# Pairing a minibinder with the strand edge of a YrbI phosphatase

A glutamate on one of the target's helices holds its negative charge beside the open edge of a β-sheet. The target is 3-deoxy-D-manno-octulosonate 8-phosphate phosphatase, a YrbI family protein from Aquificae, and the binder is a 66-residue miniprotein.

Target sequence: MIKLIIFDVDGVMTDGTITYDSEGREYKSFNVKDGYAVVTAIKKGIKVAVITSRFSPMVEKRCKELGIEDIFQGVDNKLKSYEILKAKYGLQDREIAAMGDDIPDLPILERVGISGAPKDAVEVVKKKVKFVSSFPGGKGAVRDFIEYLLGGIE

Starting binder: QEEDEVEEKEFKFNDYSLILYYSKDGKIVRLLIKRGKGRYIYNFYSKDPVDEEQALKIFKLLVENQ

The predicted pose of the binder on its target:
Amino acid sequence: MIKLIIFDVDGVMTDGTITYDSEGREYKSFNVKDGYAVVTAIKKGIKVAVITSRFSPMVEKRCKELGIEDIFQGVDNKLKSYEILKAKYGLQDREIAAMGDDIPDLPILERVGISGAPKDAVEVVKKKVKFVSSFPGGKGAVRDFIEYLLGGIE
Amino acid sequence: QEEDEVEEKEFKFNDYSLILYYSKDGKIVRLLIKRGKGRYIYNFYSKDPVDEEQALKIFKLLVENQ
Repeated sequence: MIKLIIFDVDGVMTDGTITYDSEGREYKSFNVKDGYAVVTAIKKGIKVAVITSRFSPMVEKRCKELGIEDIFQGVDNKLKSYEILKAKYGLQDREIAAMGDDIPDLPILERVGISGAPKDAVEVVKKKVKFVSSFPGGKGAVRDFIEYLLGGIE
Repeated sequence: QEEDEVEEKEFKFNDYSLILYYSKDGKIVRLLIKRGKGRYIYNFYSKDPVDEEQALKIFKLLVENQ
């Protein structure tokens, strides 16, 4: 039984692009169908966390509106954050799922009970995960993974 | 956001800070760990109880060997 789902942001919750305007303002776009699935998982009592190596205020805003309680941003070592979440919730690897798209995600993806990647994740990651989504990052991959974990969403 | 928080405590270790935000009934409603000034590396929002002892353990785990 999965009790915690961990997501990377860029390339998983987003399409992996970085958009700046001429004044250096950063923009991020999130997918509303992914959001619905995250809310559904939380309503079923599953914890959801975000671990990202970048920092942007938009990530906190998105997490808050979805009810994501654990937010790690600007981290160099994602495995450290993973171990903190395990200790905080008293969980074993087999009770945790995670989705990531690139090499920095591998330490977590190689440990969790159920690992996933978006369609457009880098090949070395896709070869190592249990579930490869039919959808790209930011385009439904998060929802697809949650549906796989829960056996559907009604 | 800040209207629901009536008290905060801060703990420091090297260039890290742990900031705990308490509700009126004494529960921790936000836990924030920063490195340096201005940016957090861990931000937790919950109405589920997280006591001060647990928060300090999380802080120690995050800042040690980093």

That glutamate is Glu60. Beside it, the binder's fourth strand pairs with the target's backbone from Glu69 to Gln73, while the binder's helix lies against target Lys80, Ile84 and Lys88.

All structures and outcomes here come from computational prediction, not experiment. Each round changes the binder and compares the result with the parent, the best design so far.

## Round 1

The first change is tyrosine 45 to glutamine. This strand residue hydrogen-bonds to target Glu60, rests against Lys64 and Ile71, and pairs with the backbone of Glu69.

The change is predicted to impair binding and is dropped. Only the backbone pairing survives, so the likely cost is losing the ring's contacts with nothing to compensate.

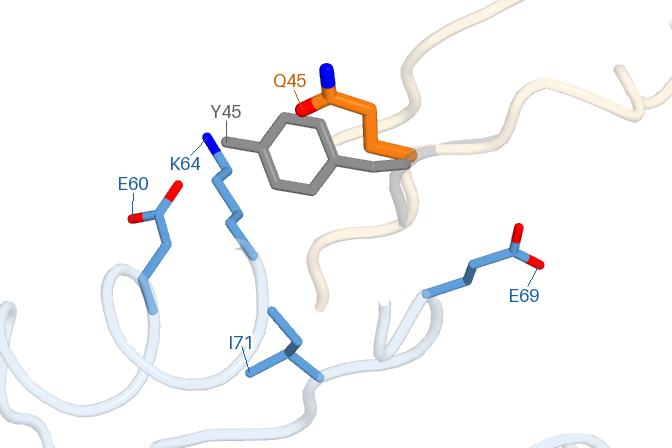
Tyrosine 45 to glutamine near target Glu60, Lys64, Glu69 and Ile71, with the old side chain gray, the new one orange and target residues blue. These views use one predicted model apiece and draw its polar contacts as dashes; the description keeps to bonds found in a majority of the models.

## Round 2

Next comes tyrosine 40 to tryptophan. From its loop, Tyr40 touches target Phe55, Glu60, Ile71 and Gln73, and hydrogen-bonds to the last.

Binding is predicted to suffer, so tyrosine stays. Tryptophan reaches the same four residues but loses the hydrogen bond, suggesting that the hydroxyl matters as well as the ring.

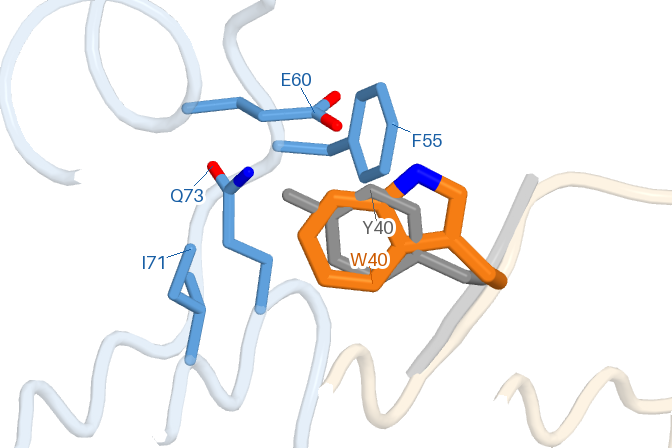
Tyrosine 40 to tryptophan among target Phe55, Glu60, Ile71 and Gln73.

## Round 3

In the binder's helix, the change is leucine 62 to alanine. The leucine leans on target Ile84.

This is predicted to improve binding, and the variant becomes the parent. Ala62 gives up Ile84 but makes a backbone hydrogen bond to target Lys80. A smaller side chain may let the end of the helix settle closer.

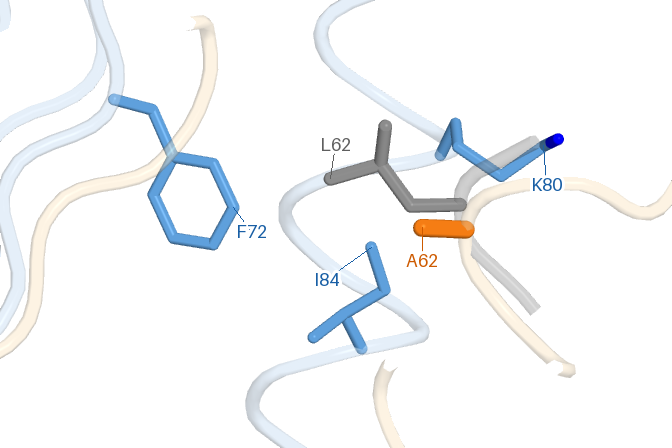
Leucine 62 to alanine near target Phe72, Lys80 and Ile84.

## Round 4

This round tries phenylalanine 44 to tryptophan, where the strand lies against target Glu69, Asp70 and Lys88.

Predicted binding is essentially unchanged, and the parent stands. Tryptophan meets the same three residues, so its extra area apparently finds little to do.

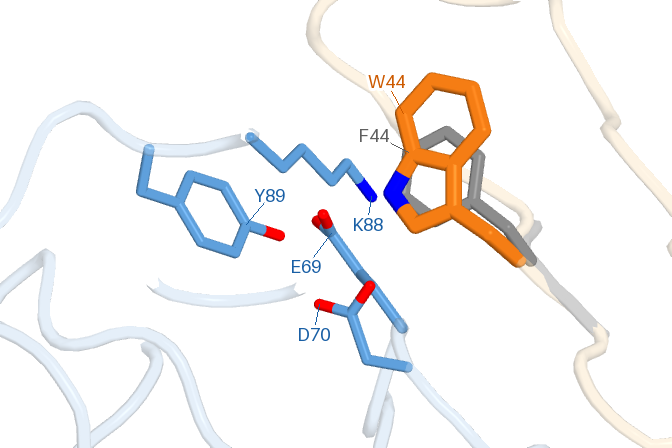
Phenylalanine 44 to tryptophan beside target Glu69, Asp70, Lys88 and Tyr89.

## Round 5

The change is leucine 61 to isoleucine, at a helix position touching target Ile84.

The exchange is predicted to leave binding about the same and is not kept. Isoleucine, similarly sized and nonpolar, preserves the contact. Elsewhere, binder Ile58 reaches Ile84, while binder Arg30 loses its salt bridge to Glu60.

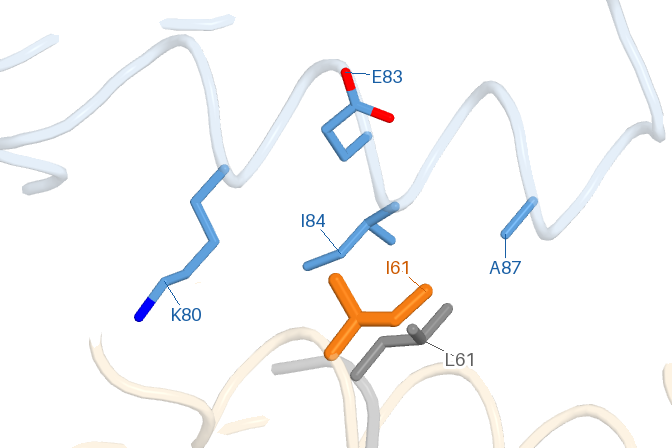
Leucine 61 to isoleucine near target Lys80, Glu83, Ile84 and Ala87.

## Round 6

Two changes come together: tyrosine 42 to glutamine and phenylalanine 44 to tyrosine. Tyr42 hydrogen-bonds to target Asp70 and Lys88 and lies against Asp70 and Phe72. Phe44 touches Glu69, Asp70 and Lys88.

The pair is predicted to impair binding and is set aside. The binder shifts: Tyr44 assumes Tyr42's contacts, Gln42 bonds to target Ser81, and the strand pairing slips by two residues. The binder's loop loses contacts with Phe55 and Gln73. The patch around Asp70 seems to attract a tyrosine even at the expense of strand register.

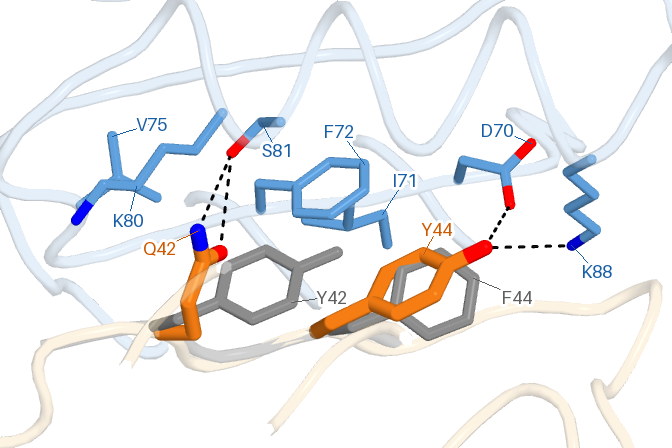
Tyrosine 42 to glutamine and phenylalanine 44 to tyrosine near target Asp70, Phe72, Ser81 and Lys88, with the old binder laid onto the new pose.

## Round 7

Here arginine 39 to threonine accompanies leucine 61 to valine. Arg39 lies along target Phe55, and Leu61 touches Ile84.

Together they are predicted to impair binding severely, and neither is kept. Val61 touches target Glu83 and Ile84, but Thr39 finds no stable partner, and neighboring Tyr40 loses Phe55 and Gln73. A loosened loop is a plausible cause, though the two changes cannot be separated.

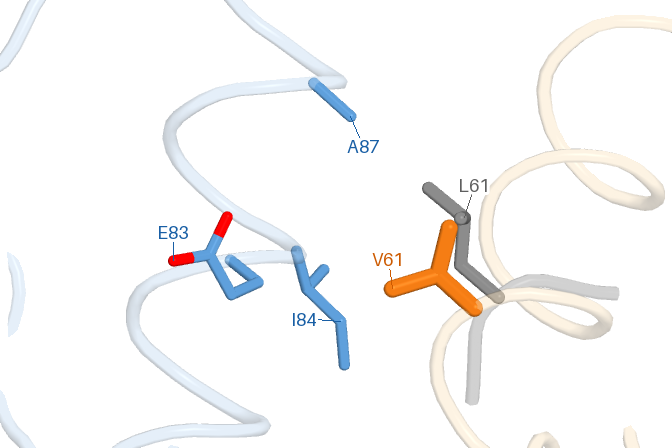
Leucine 61 to valine beside target Glu83, Ile84 and Ala87.

## Round 8

The change is isoleucine 41 to aspartate. The backbone of Ile41 pairs with that of target Gln73.

A large loss of binding is predicted, and isoleucine remains. The variant cannot be placed reliably on the target. Aspartate is a poor strand former and may unsettle the pairing.

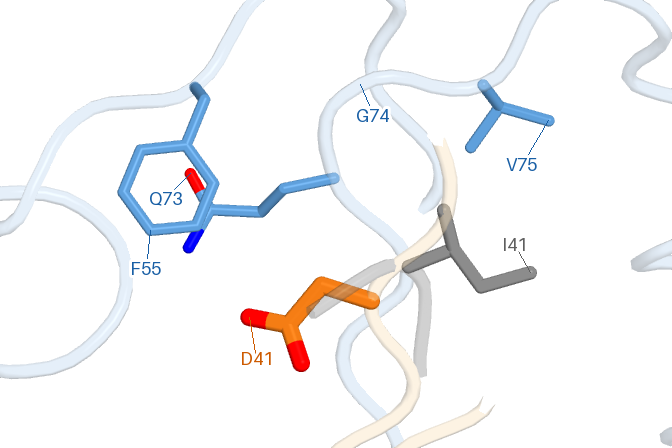
Isoleucine 41 to aspartate near target Phe55, Gln73, Gly74 and Val75.

## Round 9

This round combines asparagine 43 to tryptophan with leucine 61 to glycine. Asn43 hydrogen-bonds to target Glu60 and pairs with Ile71's backbone, while Leu61 touches Ile84.

The combination is predicted to impair binding greatly and is discarded. No dependable arrangement emerges. Tryptophan could crowd Glu60, glycine could weaken the helix, or both.

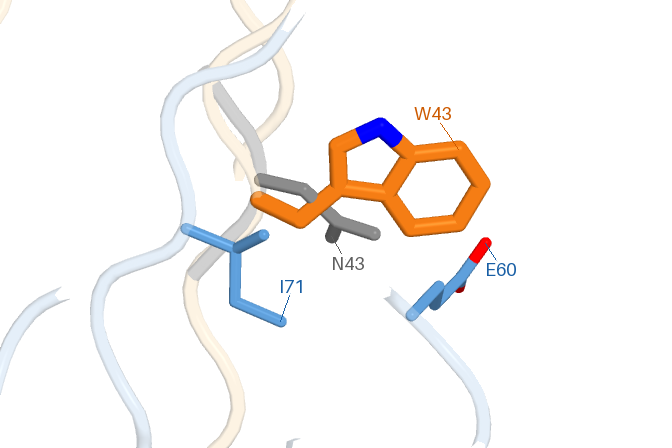
Asparagine 43 to tryptophan beside target Glu60 and Ile71.

## Round 10

The change is tyrosine 40 to proline. In this parent, Tyr40 touches target Phe55 and Gln73 and hydrogen-bonds to Glu60 and Gln73.

Proline is predicted to impair binding sharply, so the parent holds. It only grazes Gln73. Removing both the aromatic ring and its hydroxyl probably explains why it costs more than tryptophan does.

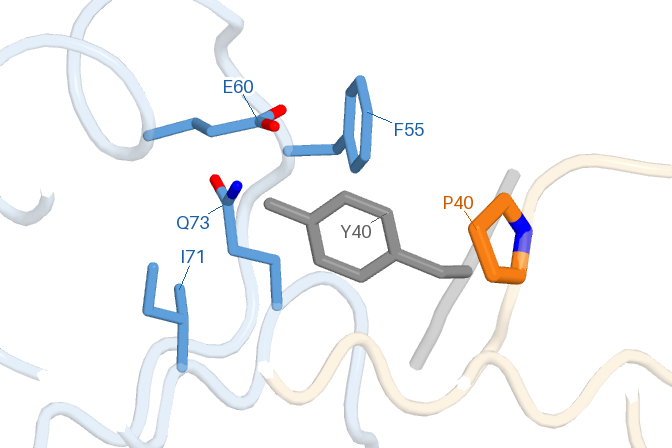
Tyrosine 40 to proline among target Phe55, Glu60, Ile71 and Gln73.

## Round 11

The changes are asparagine 43 to arginine and tyrosine 45 to lysine. Both old residues hydrogen-bond to target Glu60 and join the backbone pairing, and Tyr45 also touches Lys64.

The pair is predicted to improve binding and is carried forward. Arg43 lies against Glu60 and Ile71 and forms a salt bridge with Glu60, despite the nearby positive charge of Lys64. Binder Arg30 loses its own bridge there. Lys45, like the earlier glutamine, keeps only its backbone bond to Glu69. Arg43 may therefore compensate for the missing ring, although neither change is tested alone.

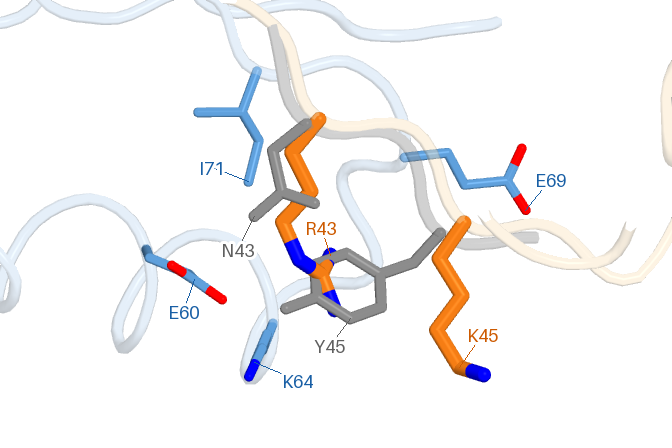
Asparagine 43 to arginine and tyrosine 45 to lysine near target Glu60, Lys64, Glu69 and Ile71.

## Round 12

Phenylalanine 44 to tryptophan returns, now with leucine 61 to methionine. Phe44 touches target Glu69, Asp70 and Lys88, and Leu61 touches Ile84.

No clear difference in binding is predicted, and the parent is retained. Trp44 loses Asp70, while Met61 spreads across Glu83, Ile84 and Ala87. Added nonpolar bulk seems to bring no net benefit.

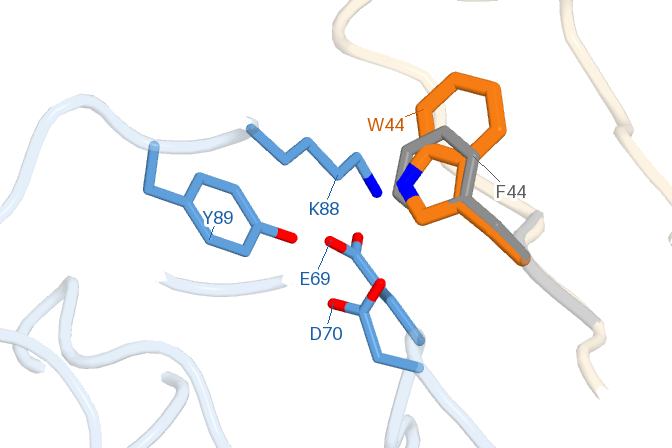
Phenylalanine 44 to tryptophan beside target Glu69, Asp70, Lys88 and Tyr89.

## Round 13

This round pairs arginine 39 to glycine with valine 63 to methionine. Arg39 rests on target Phe55, whereas Val63, in the helix, has no lasting target contact.

Binding is predicted to be badly impaired, and both are dropped. The binder's position becomes uncertain. Losing Arg39 again accompanies a large setback, though methionine could also disturb the binder's fold.

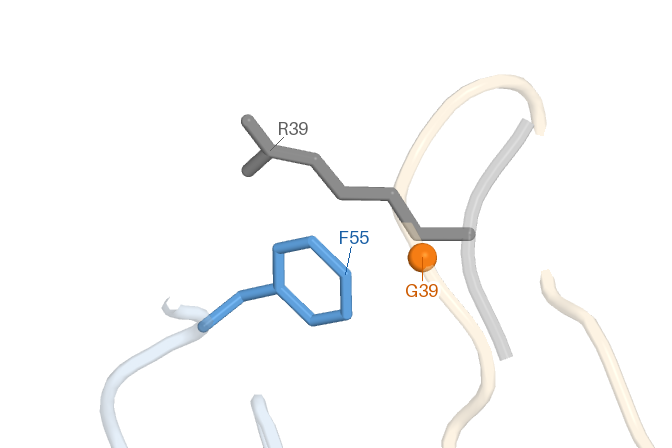
Arginine 39 to glycine beside target Phe55.

## Round 14

The changes are phenylalanine 44 to tyrosine and leucine 61 to arginine. As before, Phe44 meets target Glu69, Asp70 and Lys88, and Leu61 meets Ile84.

Improved binding is predicted, making this the new parent. With Tyr42 still present, the register holds and Tyr44 keeps phenylalanine's partners. Arg61 trades Ile84 for Ala87. More polar side chains may suit these charged surroundings, but the contacts neither explain the gain nor assign it to one change.

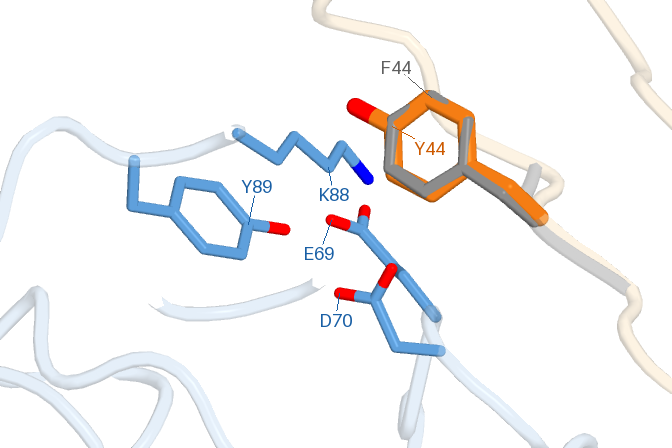
Phenylalanine 44 to tyrosine beside target Glu69, Asp70, Lys88 and Tyr89.

## Round 15

Just past the binder's helix, the change is glutamate 64 to alanine. Glu64 makes a backbone hydrogen bond to target Lys80.

This is predicted to impair binding heavily, so glutamate stays. The model offers no trustworthy placement. Alanine could make the same backbone bond, so that contact alone does not explain the loss; attraction between the acid and Lys80 may contribute.

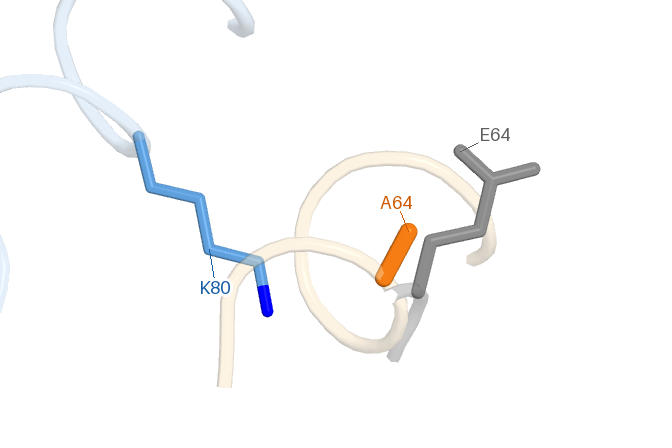
Glutamate 64 to alanine near target Lys80, with the variant laid onto the parent's pose.

## Round 16

The change is glutamine 54 to leucine, at a helix position with no consistent target contact.

Leucine is predicted to impair binding markedly and is not adopted. It brushes target Lys88, and binder Arg43 loses its side-chain contact with Ile71. These small differences do not account for so large an effect.

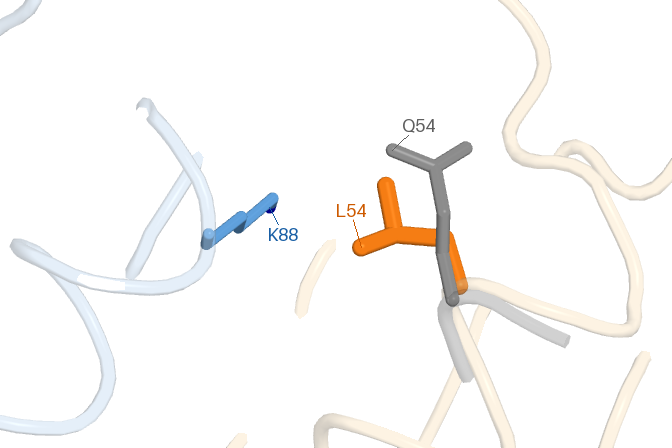
Glutamine 54 to leucine near target Lys88.

## What the target wants

The best design comes from round 14 and is predicted to bind far better than the start, with a confidently modelled interface. Its new residues are Arg43, Tyr44, Lys45, Arg61 and Ala62.

Final binder: QEEDEVEEKEFKFNDYSLILYYSKDGKIVRLLIKRGKGRYIYRYKSKDPVDEEQALKIFKRAVENQ

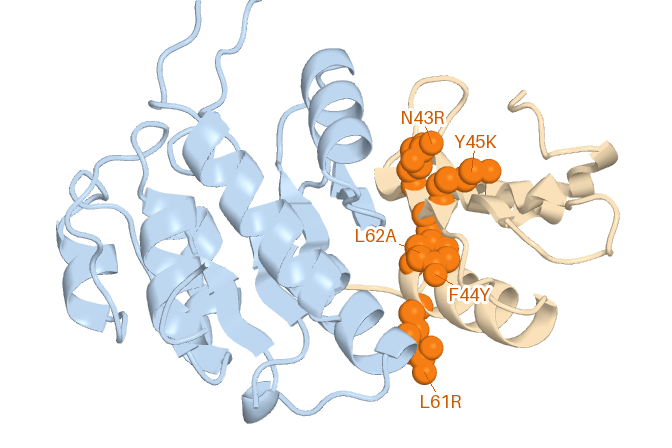
The final complex, with the target pale blue, the binder pale orange and side chains that differ from the start shown as orange spheres.

The predictions favor a strand whose positions 41, 43 and 45 pair with target Gln73, Ile71 and Glu69. They favor strand-forming isoleucine at 41, tyrosine at 42 for target Asp70, Phe72 and Lys88, and arginine at 43 facing Glu60, adopted together with lysine at 45. Position 44 accepts several aromatic rings. In the preceding loop, Arg39 and Tyr40 cover target Phe55, and Tyr40 hydrogen-bonds to Glu60 and Gln73.

Along the helix, the predictions favor small alanine at 62 and the retention of Gln54 and Glu64. Position 61 tolerates several side chains, with arginine favored in combination with Tyr44.

They argue against aspartate at 41, tryptophan or proline at 40, and removing the ring at 45 without compensation. Less certainly, because the evidence comes from paired changes, they disfavor shortening Arg39, placing tryptophan at 43 or glycine at 61, and moving the tyrosine from 42 to 44.